The target is a DUF2000 family protein from Enterobacter.

Target sequence: MKKIVVIVDRNVETGRIANAIAHCIAGINITDYDEYETSNGITCTLSYHPIIILSEKNKNQVKNALIKADEAKLEYSFFASTMWRETPEEQVAETKSTSFDDLEVIACSIYGESEEVDKIARKFSLYR

Starting minibinder sequence: SDEEEIILPFDDPGDLSKIAQLVLSSGSPVSYFREGDRYWLSFYKRRNGKRVRVYLDITKLYQ

Computed backbone of the complex, before any changes:
């Protein structure tokens, strides 16, 4: 059984978290899903995988989770503070000028087998 | 005129996983922008060979 978790910096306001979640999820490709419709007729993805939003106060721990996902060869994506810039040109330039060690990771998404994802995710609390 | 648009409001922090589900496997970039006093997320989904542009109104999540 596979799952998706998103780990967010709890100190960030909810609207910015929504933005970060959307970008993190857009970077994940799943191959096992179904479709359903909203009342307005839009197609949504029914993932056979739970999607769980977790939080953390310490932004370094969000970044560490991303590093662990990479080491475990899980699929992942992330959203950094350099990506809040208003234009794509600024986002690309700022990110290119910043090493990974210096990036402030606001959120990360991790996808893979539940057992492997849980090794990383179990230390985090549900977002409230 | 040949592009269908859908607008969905998101008022509750408990809805964040629903935003994730809507974006999942869209295959398109997500755009964030402000227009007047409203905050938007936008992306495309496909349906029967047509693109549908989705706008999520996330304004109340900034309260």
């Amino acid at each position: 059984m596979k799952k998706i978790v998103v780990i967010v910096d709890r100190n960030v306001e909810t609207g910015r978290i929504a933005n970060a979640i959307a970008h993190c999820i857009a970077g994940i490709n799943i191959t096992d899903y179904d479709e359903y419709e909203t009342s307005n007729g839009i197609t949504c993805t029914l993932s056979y995988h739970p999607i769980i939003i977790l939080s953390e106060k310490n932004k370094n721990q969000v970044k560490n989770a991303l590093i662990k996902a990479d080491e475990a060869k899980l699929e992942y994506s992330f959203f950094a503070s350099t990506m809040w810039r208003e234009t794509p040109e600024e986002q690309v330039a700022e990110t290119k000028s910043t090493s990974f060690d210096d990036l402030e990771v606001i959120a990360c998404s991790i996808y893979g087998e539940s057992e492997e994802v849980d090794k990383i995710a179990r230390k985090f609390s549900l977002y409230r | 005129s040949d592009e269908e648009e859908i607008i969905l409001p998101f008022d509750d922090p408990g809805d964040l996983s629903k935003i994730a589900q809507l974006v999942l496997s869209s295959g398109s970039p997500v755009s964030y922008f402000r227009e007047g006093d409203r905050y938007w997320l936008s992306f495309y989904k496909r349906r029967n060979g047509k693109r549908v542009r989705v706008y999520l109104d996330i304004t109340k999540l900034y309260q």

All structures and changes in binding described here are computed predictions, and none has been measured.

What happens when the binder takes Y32K in its second strand and K45H in its third?

Prediction: The effect is strongly negative, and the starting design remains the parent. There, binder Y32 rests against target N19, and binder K45 against target I42. The variant has no reliable placement on the target. Trading an aromatic ring for a flexible, charged chain may remove a useful surface, but either edit could be responsible.

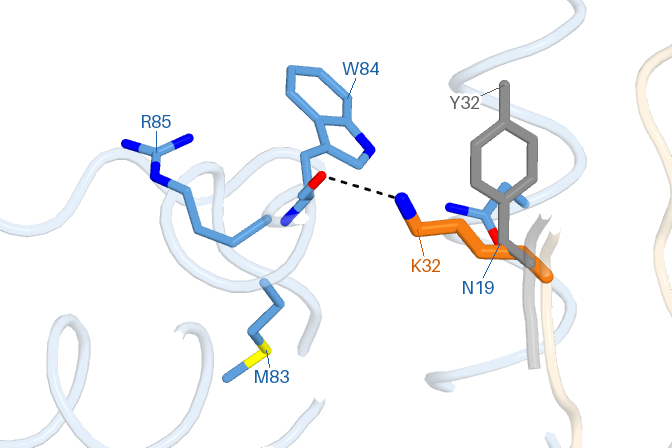
Y32K is shown with target N19, M83, W84 and R85, with the old side chain gray, the new one orange and target residues blue, as in all the close-ups. The close-ups each come from a single predicted structure, whose polar contacts are dashed; some don't hold up in repeat predictions, and the text doesn't count them.

How does the binder respond to R46K in the third strand together with Y62F near the C-terminus?

Prediction: The effect is positive, and this variant becomes the parent. Binder position 46 makes no consistent target contact with either side chain. Binder Y62 lies against target E13 and G15 and hydrogen bonds to the G15 backbone. F62 gives up that bond, keeps both packing partners and adds target R16. The ring may sit better without its hydroxyl, though the two edits are not tested separately.

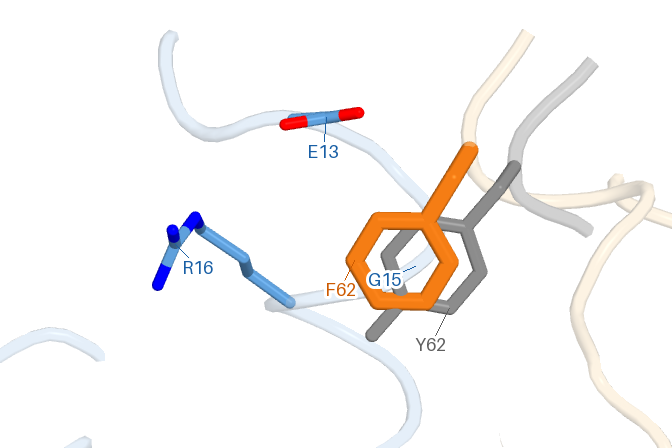
Y62F is shown beside target E13, G15 and R16.

What comes of combining V30Q, Y32L, L61M and F62Y?

Prediction: The effect is large and negative, so the parent stays. In the parent, the backbone of binder V30 hydrogen bonds to target H23, and binder Y32 meets target N19. Binder L61 touches target T14 and forms a backbone hydrogen bond with target G15, next to the F62 contacts. The variant's binding mode is uncertain. The starting design accommodates Y62, which casts more suspicion on the other edits without singling one out.

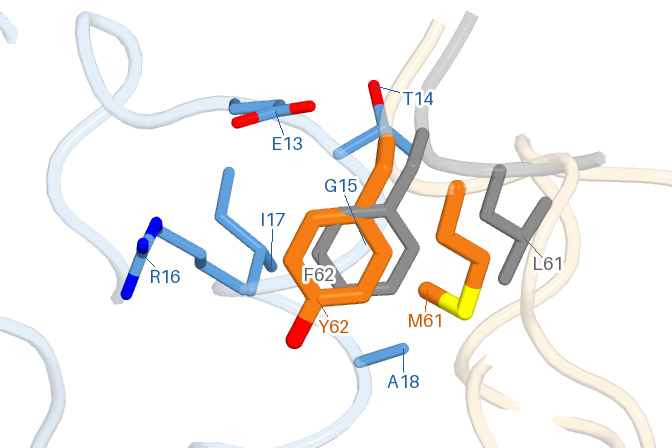
F62Y and L61M are overlaid on the parent's pose near target T14, G15 and R16.

And if the edits are P13E, L24S, Y32F and F62A?

Prediction: The effect is sharply negative, and none is kept. Binder L24, on the first helix, normally nestles among target I4, I25, I30 and I51, while binder P13 touches target T14. Serine is small and polar, a poor match for a cluster of isoleucines, and alanine removes the ring at binder position 62. Either loss could explain why no dependable complex emerges, and P13E or Y32F may contribute.

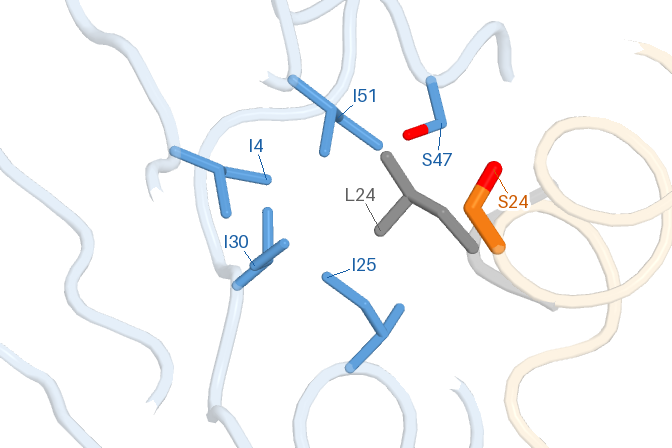
L24S is overlaid on the parent's pose among target I4, I25, I30, S47 and I51.

What does V23R do by itself in the binder's first helix?

Prediction: Its effect is strongly negative, and valine stays. Binder V23 fits against A22, I25 and A26, a nonpolar stretch of a target helix. With arginine, the binder cannot be placed with confidence. The likely reason is that a surface of alanines and isoleucine suits a compact hydrophobic group and offers nothing to balance a long, charged one.

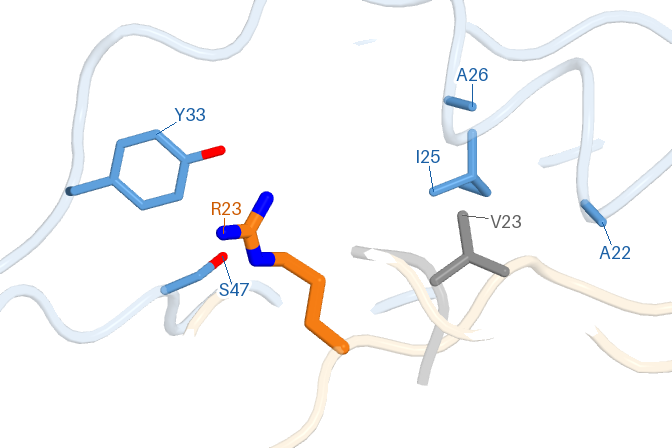
V23R is overlaid on the parent's pose near target A22, I25 and A26.

What about G27K, in the loop after that helix?

Prediction: The effect is essentially neutral, and the parent is retained. Binder G27 has no regular partner, and lysine only grazes target I30. Elsewhere, binder L24 trades target I51 for target T45, and binder K46 gains a backbone hydrogen bond with target T43. The loop appears to have room for a long side chain, but these shifts bring no clear benefit.

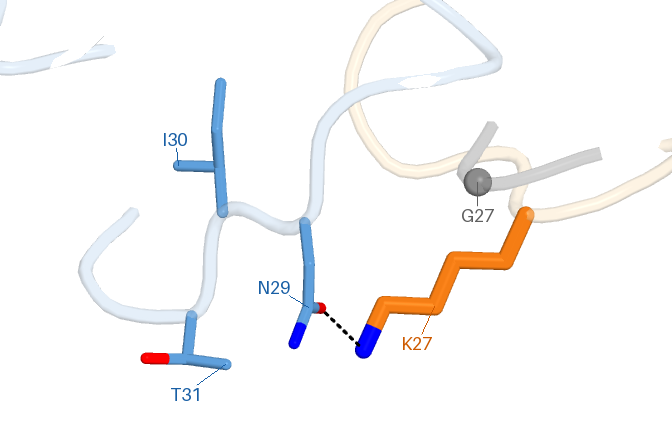
G27K is shown near target N29, I30 and T31, with the old binder overlaid on the new pose.

How does F62Q fare at the binder's tail?

Prediction: The effect is heavily negative, so phenylalanine remains. Its ring spreads across target E13, G15 and R16, whereas the glutamine variant finds no convincing position on the target. Because glycine has no side chain, it leaves backbone exposed for a flat ring to cover. A flexible amide probably cannot provide the same fit, even with charged neighbours available.

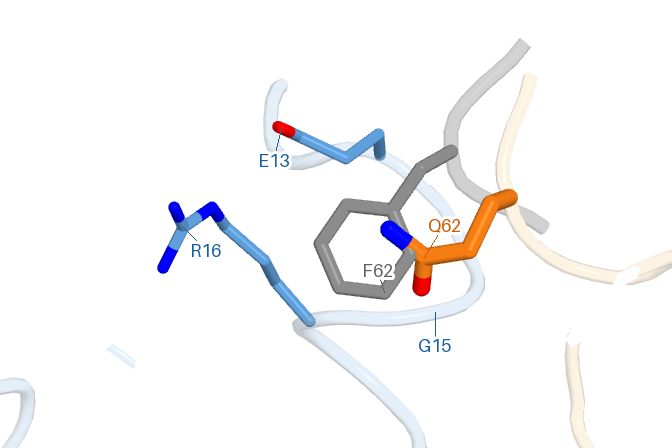
F62Q is shown with target E13, G15 and R16.

What follows from pairing Y32Q with F62W?

Prediction: A strongly negative effect follows, and the pair is dropped. Binder Q32 still meets target N19, and binder W62 still lies against target E13, G15 and R16. With the same partners present, the contacts do not explain the result. The bulk of tryptophan or the missing ring at position 32 might matter, but the variant cannot distinguish them.

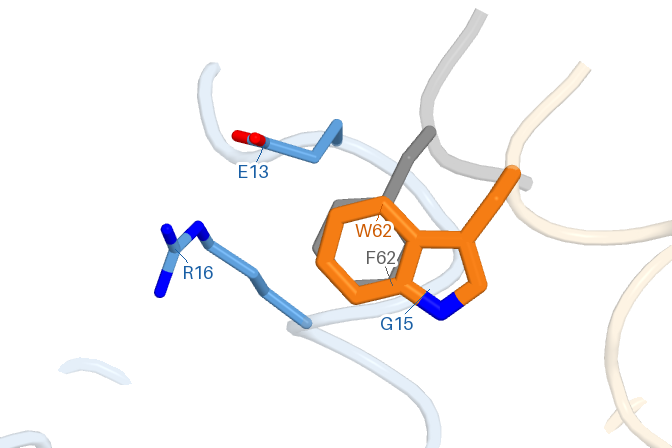
F62W is shown against target E13, G15 and R16.

Where do P13I, A20V, L61M and F62R lead?

Prediction: They have a large negative effect, leaving the parent in place. Binder A20 sits against target I25 and I51, where a branched valine may be crowded. The other edits all alter residues that touch the target between E13 and R16, and arginine would bring a positive charge close to target R16. No trustworthy arrangement is obtained, so these remain possible causes.

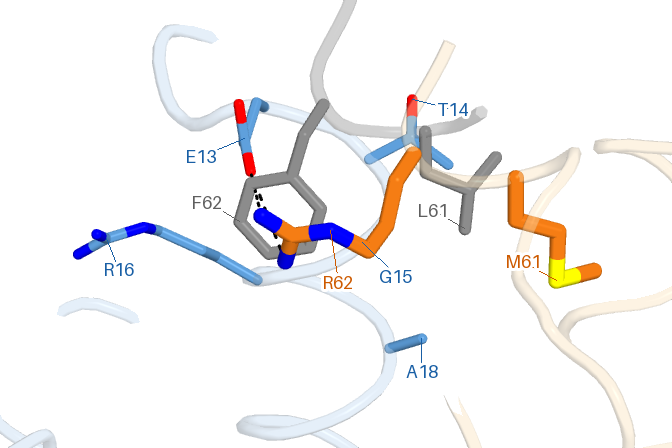
F62R and L61M are shown with target E13, T14, G15, R16 and A18.

What is the result of I58V, in the binder's C-terminal loop?

Prediction: The result is strongly negative, and isoleucine is kept. Binder I58 only brushes target G15, yet removing a single methyl group leaves the complex poorly defined. So light a contact does not account for the change. One possibility is that I58 supports the binder's own structure, helping to position L61 and F62.

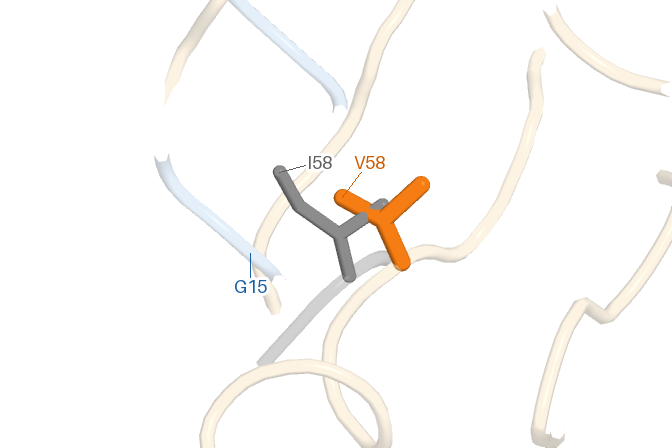
I58V is shown next to target G15.

What if the neighbouring helix residues change together, as V23S and L24V?

Prediction: The effect is markedly negative, and both edits are discarded. In the parent, these two binder residues cover a continuous hydrophobic patch, V23 on target A22, I25 and A26, and L24 on target I4, I25, I30 and I51. The variant lacks a credible docking position. Serine adds polarity and valine has less reach than leucine, so the pair probably covers this patch poorly.

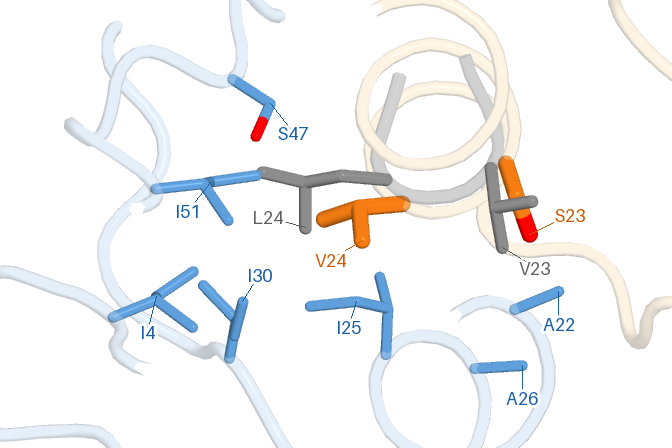
L24V and V23S are overlaid on the parent's pose near target I4, A22, I25, A26, I30 and I51.

How do P13W, I19W, L24S and F62H act together?

Prediction: Their effect is strongly negative, and the parent carries on. Binder P13 touches target T14 and binder I19 just reaches target A18, so two large rings arrive where small contacts stood. Serine again replaces the leucine among the target's isoleucines, and histidine makes the ring at position 62 smaller and more polar. With the binder's placement unresolved, crowding and lost packing are both plausible.

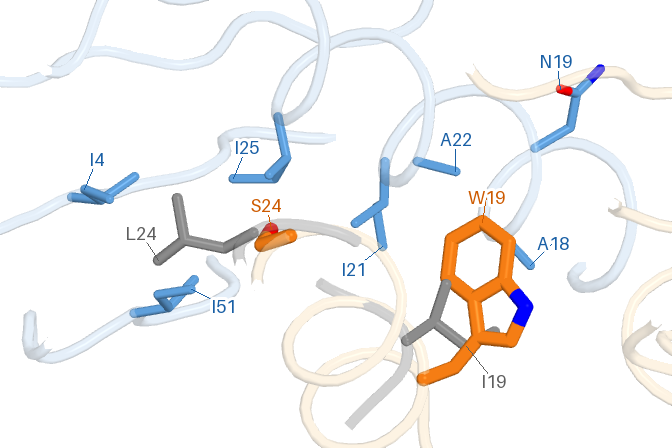
L24S and I19W are overlaid on the parent's pose near target I4, A18, I25 and I51.

What happens with P13K, S25A, G27K and N48K?

Prediction: The combined effect is positive, and all four pass into the new parent. Binder K27 now leans on target Y33 and forms a salt bridge with target E35. Binder K13 only skims target T14 and Y127, where proline sat against T14. Binder positions 25 and 48 have no consistent partner before or after. The salt bridge is an appealing explanation, but G27K alone is neutral in the earlier variant, so the credit belongs to the combination.

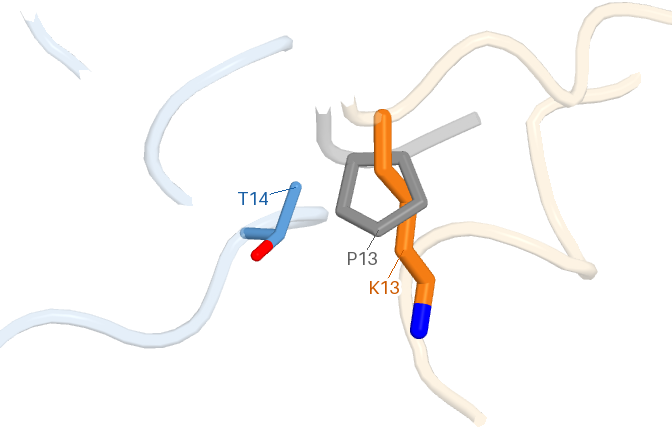
P13K is shown beside target T14.

How does the set K27Y, L41Y, I58T and L61S compare?

Prediction: Its effect is very negative, and the parent is unchanged. Tyrosine cannot reproduce the salt bridge between binder K27 and target E35. It is also bulkier than binder L41, which fits against target N19 and A22 from the third strand. The other edits put polar groups in place of hydrophobic ones near target T14 and G15. No clear binding mode appears, and the cause cannot be narrowed further.

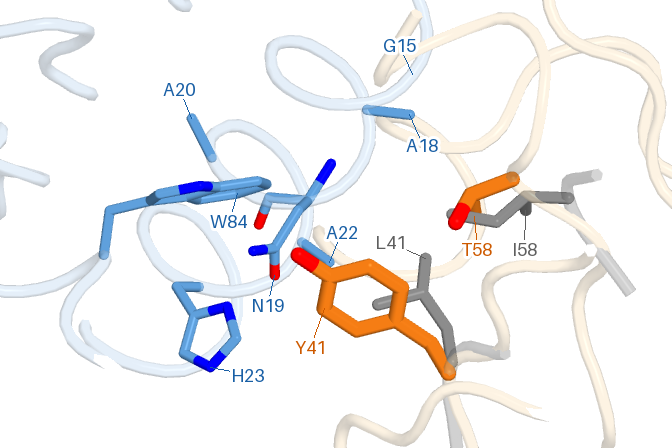
L41Y and I58T are overlaid on the parent's pose near target G15, N19 and A22.

What do K27E and L61A do as a pair?

Prediction: They produce a large negative effect and are not carried forward. Glutamate puts a negative charge where binder K27 pairs with target E35, which could turn attraction into repulsion. Alanine retains the backbone groups through which binder L61 bonds to target G15, but has much less side chain to lay against target T14. Either could underlie the variant's uncertain placement.

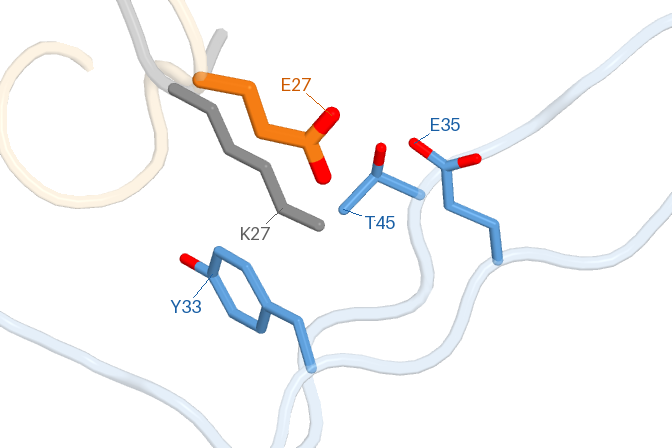
K27E is overlaid on the parent's pose near target Y33, E35 and T45.

What is the outcome of F62M on its own?

Prediction: The outcome is strongly negative, so F62 stays. Methionine keeps the contact with target G15 but loses target E13 and R16, and binder S17 also parts from target I53. Hydrophobicity alone therefore seems insufficient. Taken with F62Q, this suggests that the site favors the flat, rigid shape of a phenyl ring.

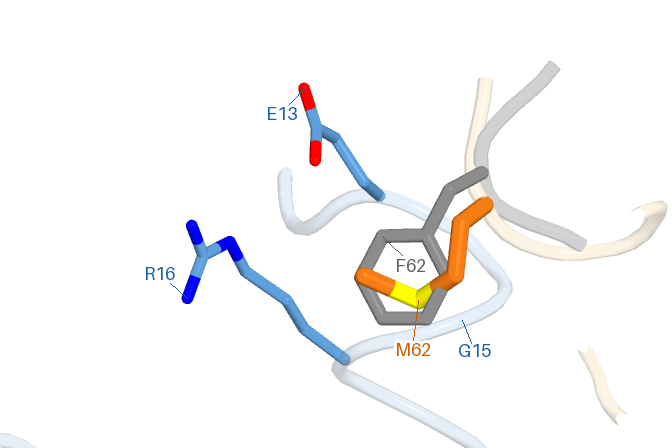
F62M is shown with target E13, G15 and R16.

How does K45M play out in the binder's third strand?

Prediction: The effect is positive, and the variant takes over as parent. Binder K45, which touches target I42 in the starting design, has no stable contact in the outgoing parent. Methionine settles against I42, plausibly because an uncharged chain suits an isoleucine surface. Binder A25 also gains hydrogen bonds through its backbone to target T45, and binder K27 now touches that threonine, while binder Q21 loses target I51.

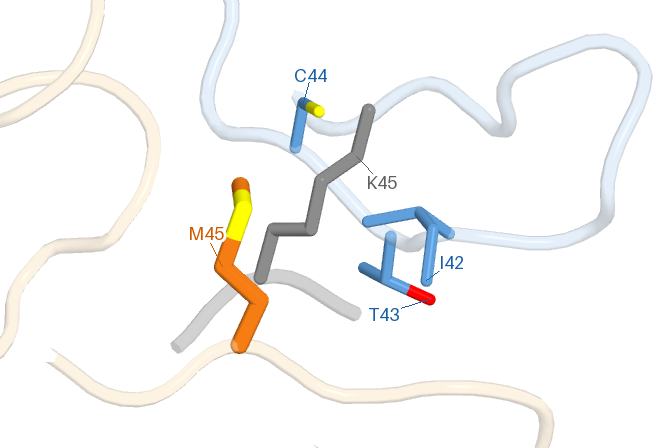
K45M is shown alongside target I42, T43 and C44.

What does R47K change, further along the same strand?

Prediction: The effect is about neutral, and the parent keeps arginine. Binder R47 hydrogen bonds to the backbone of target N40 and lies along target G41 and I42. Lysine retains only I42, but its binder neighbour K48 picks up G41. That exchange may compensate, and the hydrogen bond appears dispensable here.

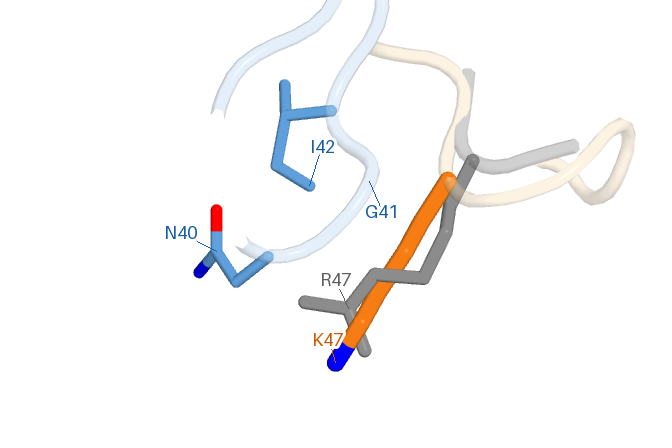
R47K is shown with target N40, G41 and I42.

The best design overall is the parent produced by K45M, which also carries P13K, S25A, G27K, R46K, N48K and Y62F. Its predicted binding is far better than that of the starting design, and its interface is modelled with confidence.

Final sequence: SDEEEIILPFDDKGDLSKIAQLVLASKSPVSYFREGDRYWLSFYMKRKGKRVRVYLDITKLFQ

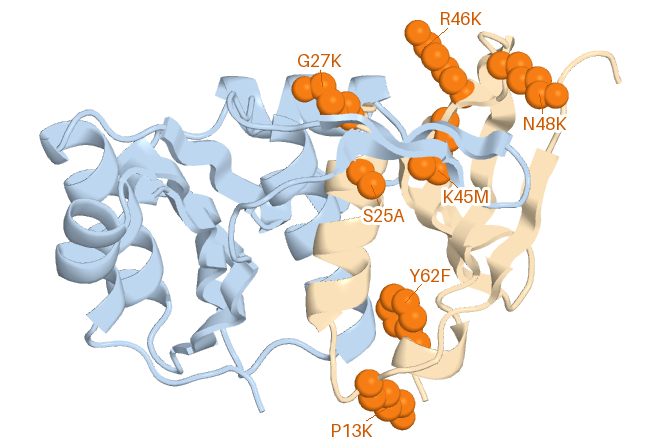
The final complex is shown with the target pale blue, the binder pale orange and the side chains that differ from the start as orange spheres.

For this target, the predictions favor a hydrophobic binder helix. L16 meets target T14, I17, I21 and Y127, the small A20 and V23 fit against target I25 and its neighbours, and L24 reaches the isoleucine cluster. Binder V30, Y32 and L41 lie along the target helix from N19 to A26. The tail does best with phenylalanine at 62 over target E13, G15 and R16, with L61 and I58 left intact.

At the target strand, the predictions favor methionine over lysine at binder 45, facing target I42, alongside backbone hydrogen bonds from binder A25 and K46 to target T45 and T43. Binder 47 accepts arginine or lysine. Lysine suits binder 27, although the final model shows it against target Y33 and T45 without the earlier salt bridge.

The clearest changes to avoid are arginine at binder 23, valine at 58, and glutamine or methionine at 62. Shrinking L24 or replacing Y32 or L61 also looks unfavorable, though that evidence comes only from combined edits.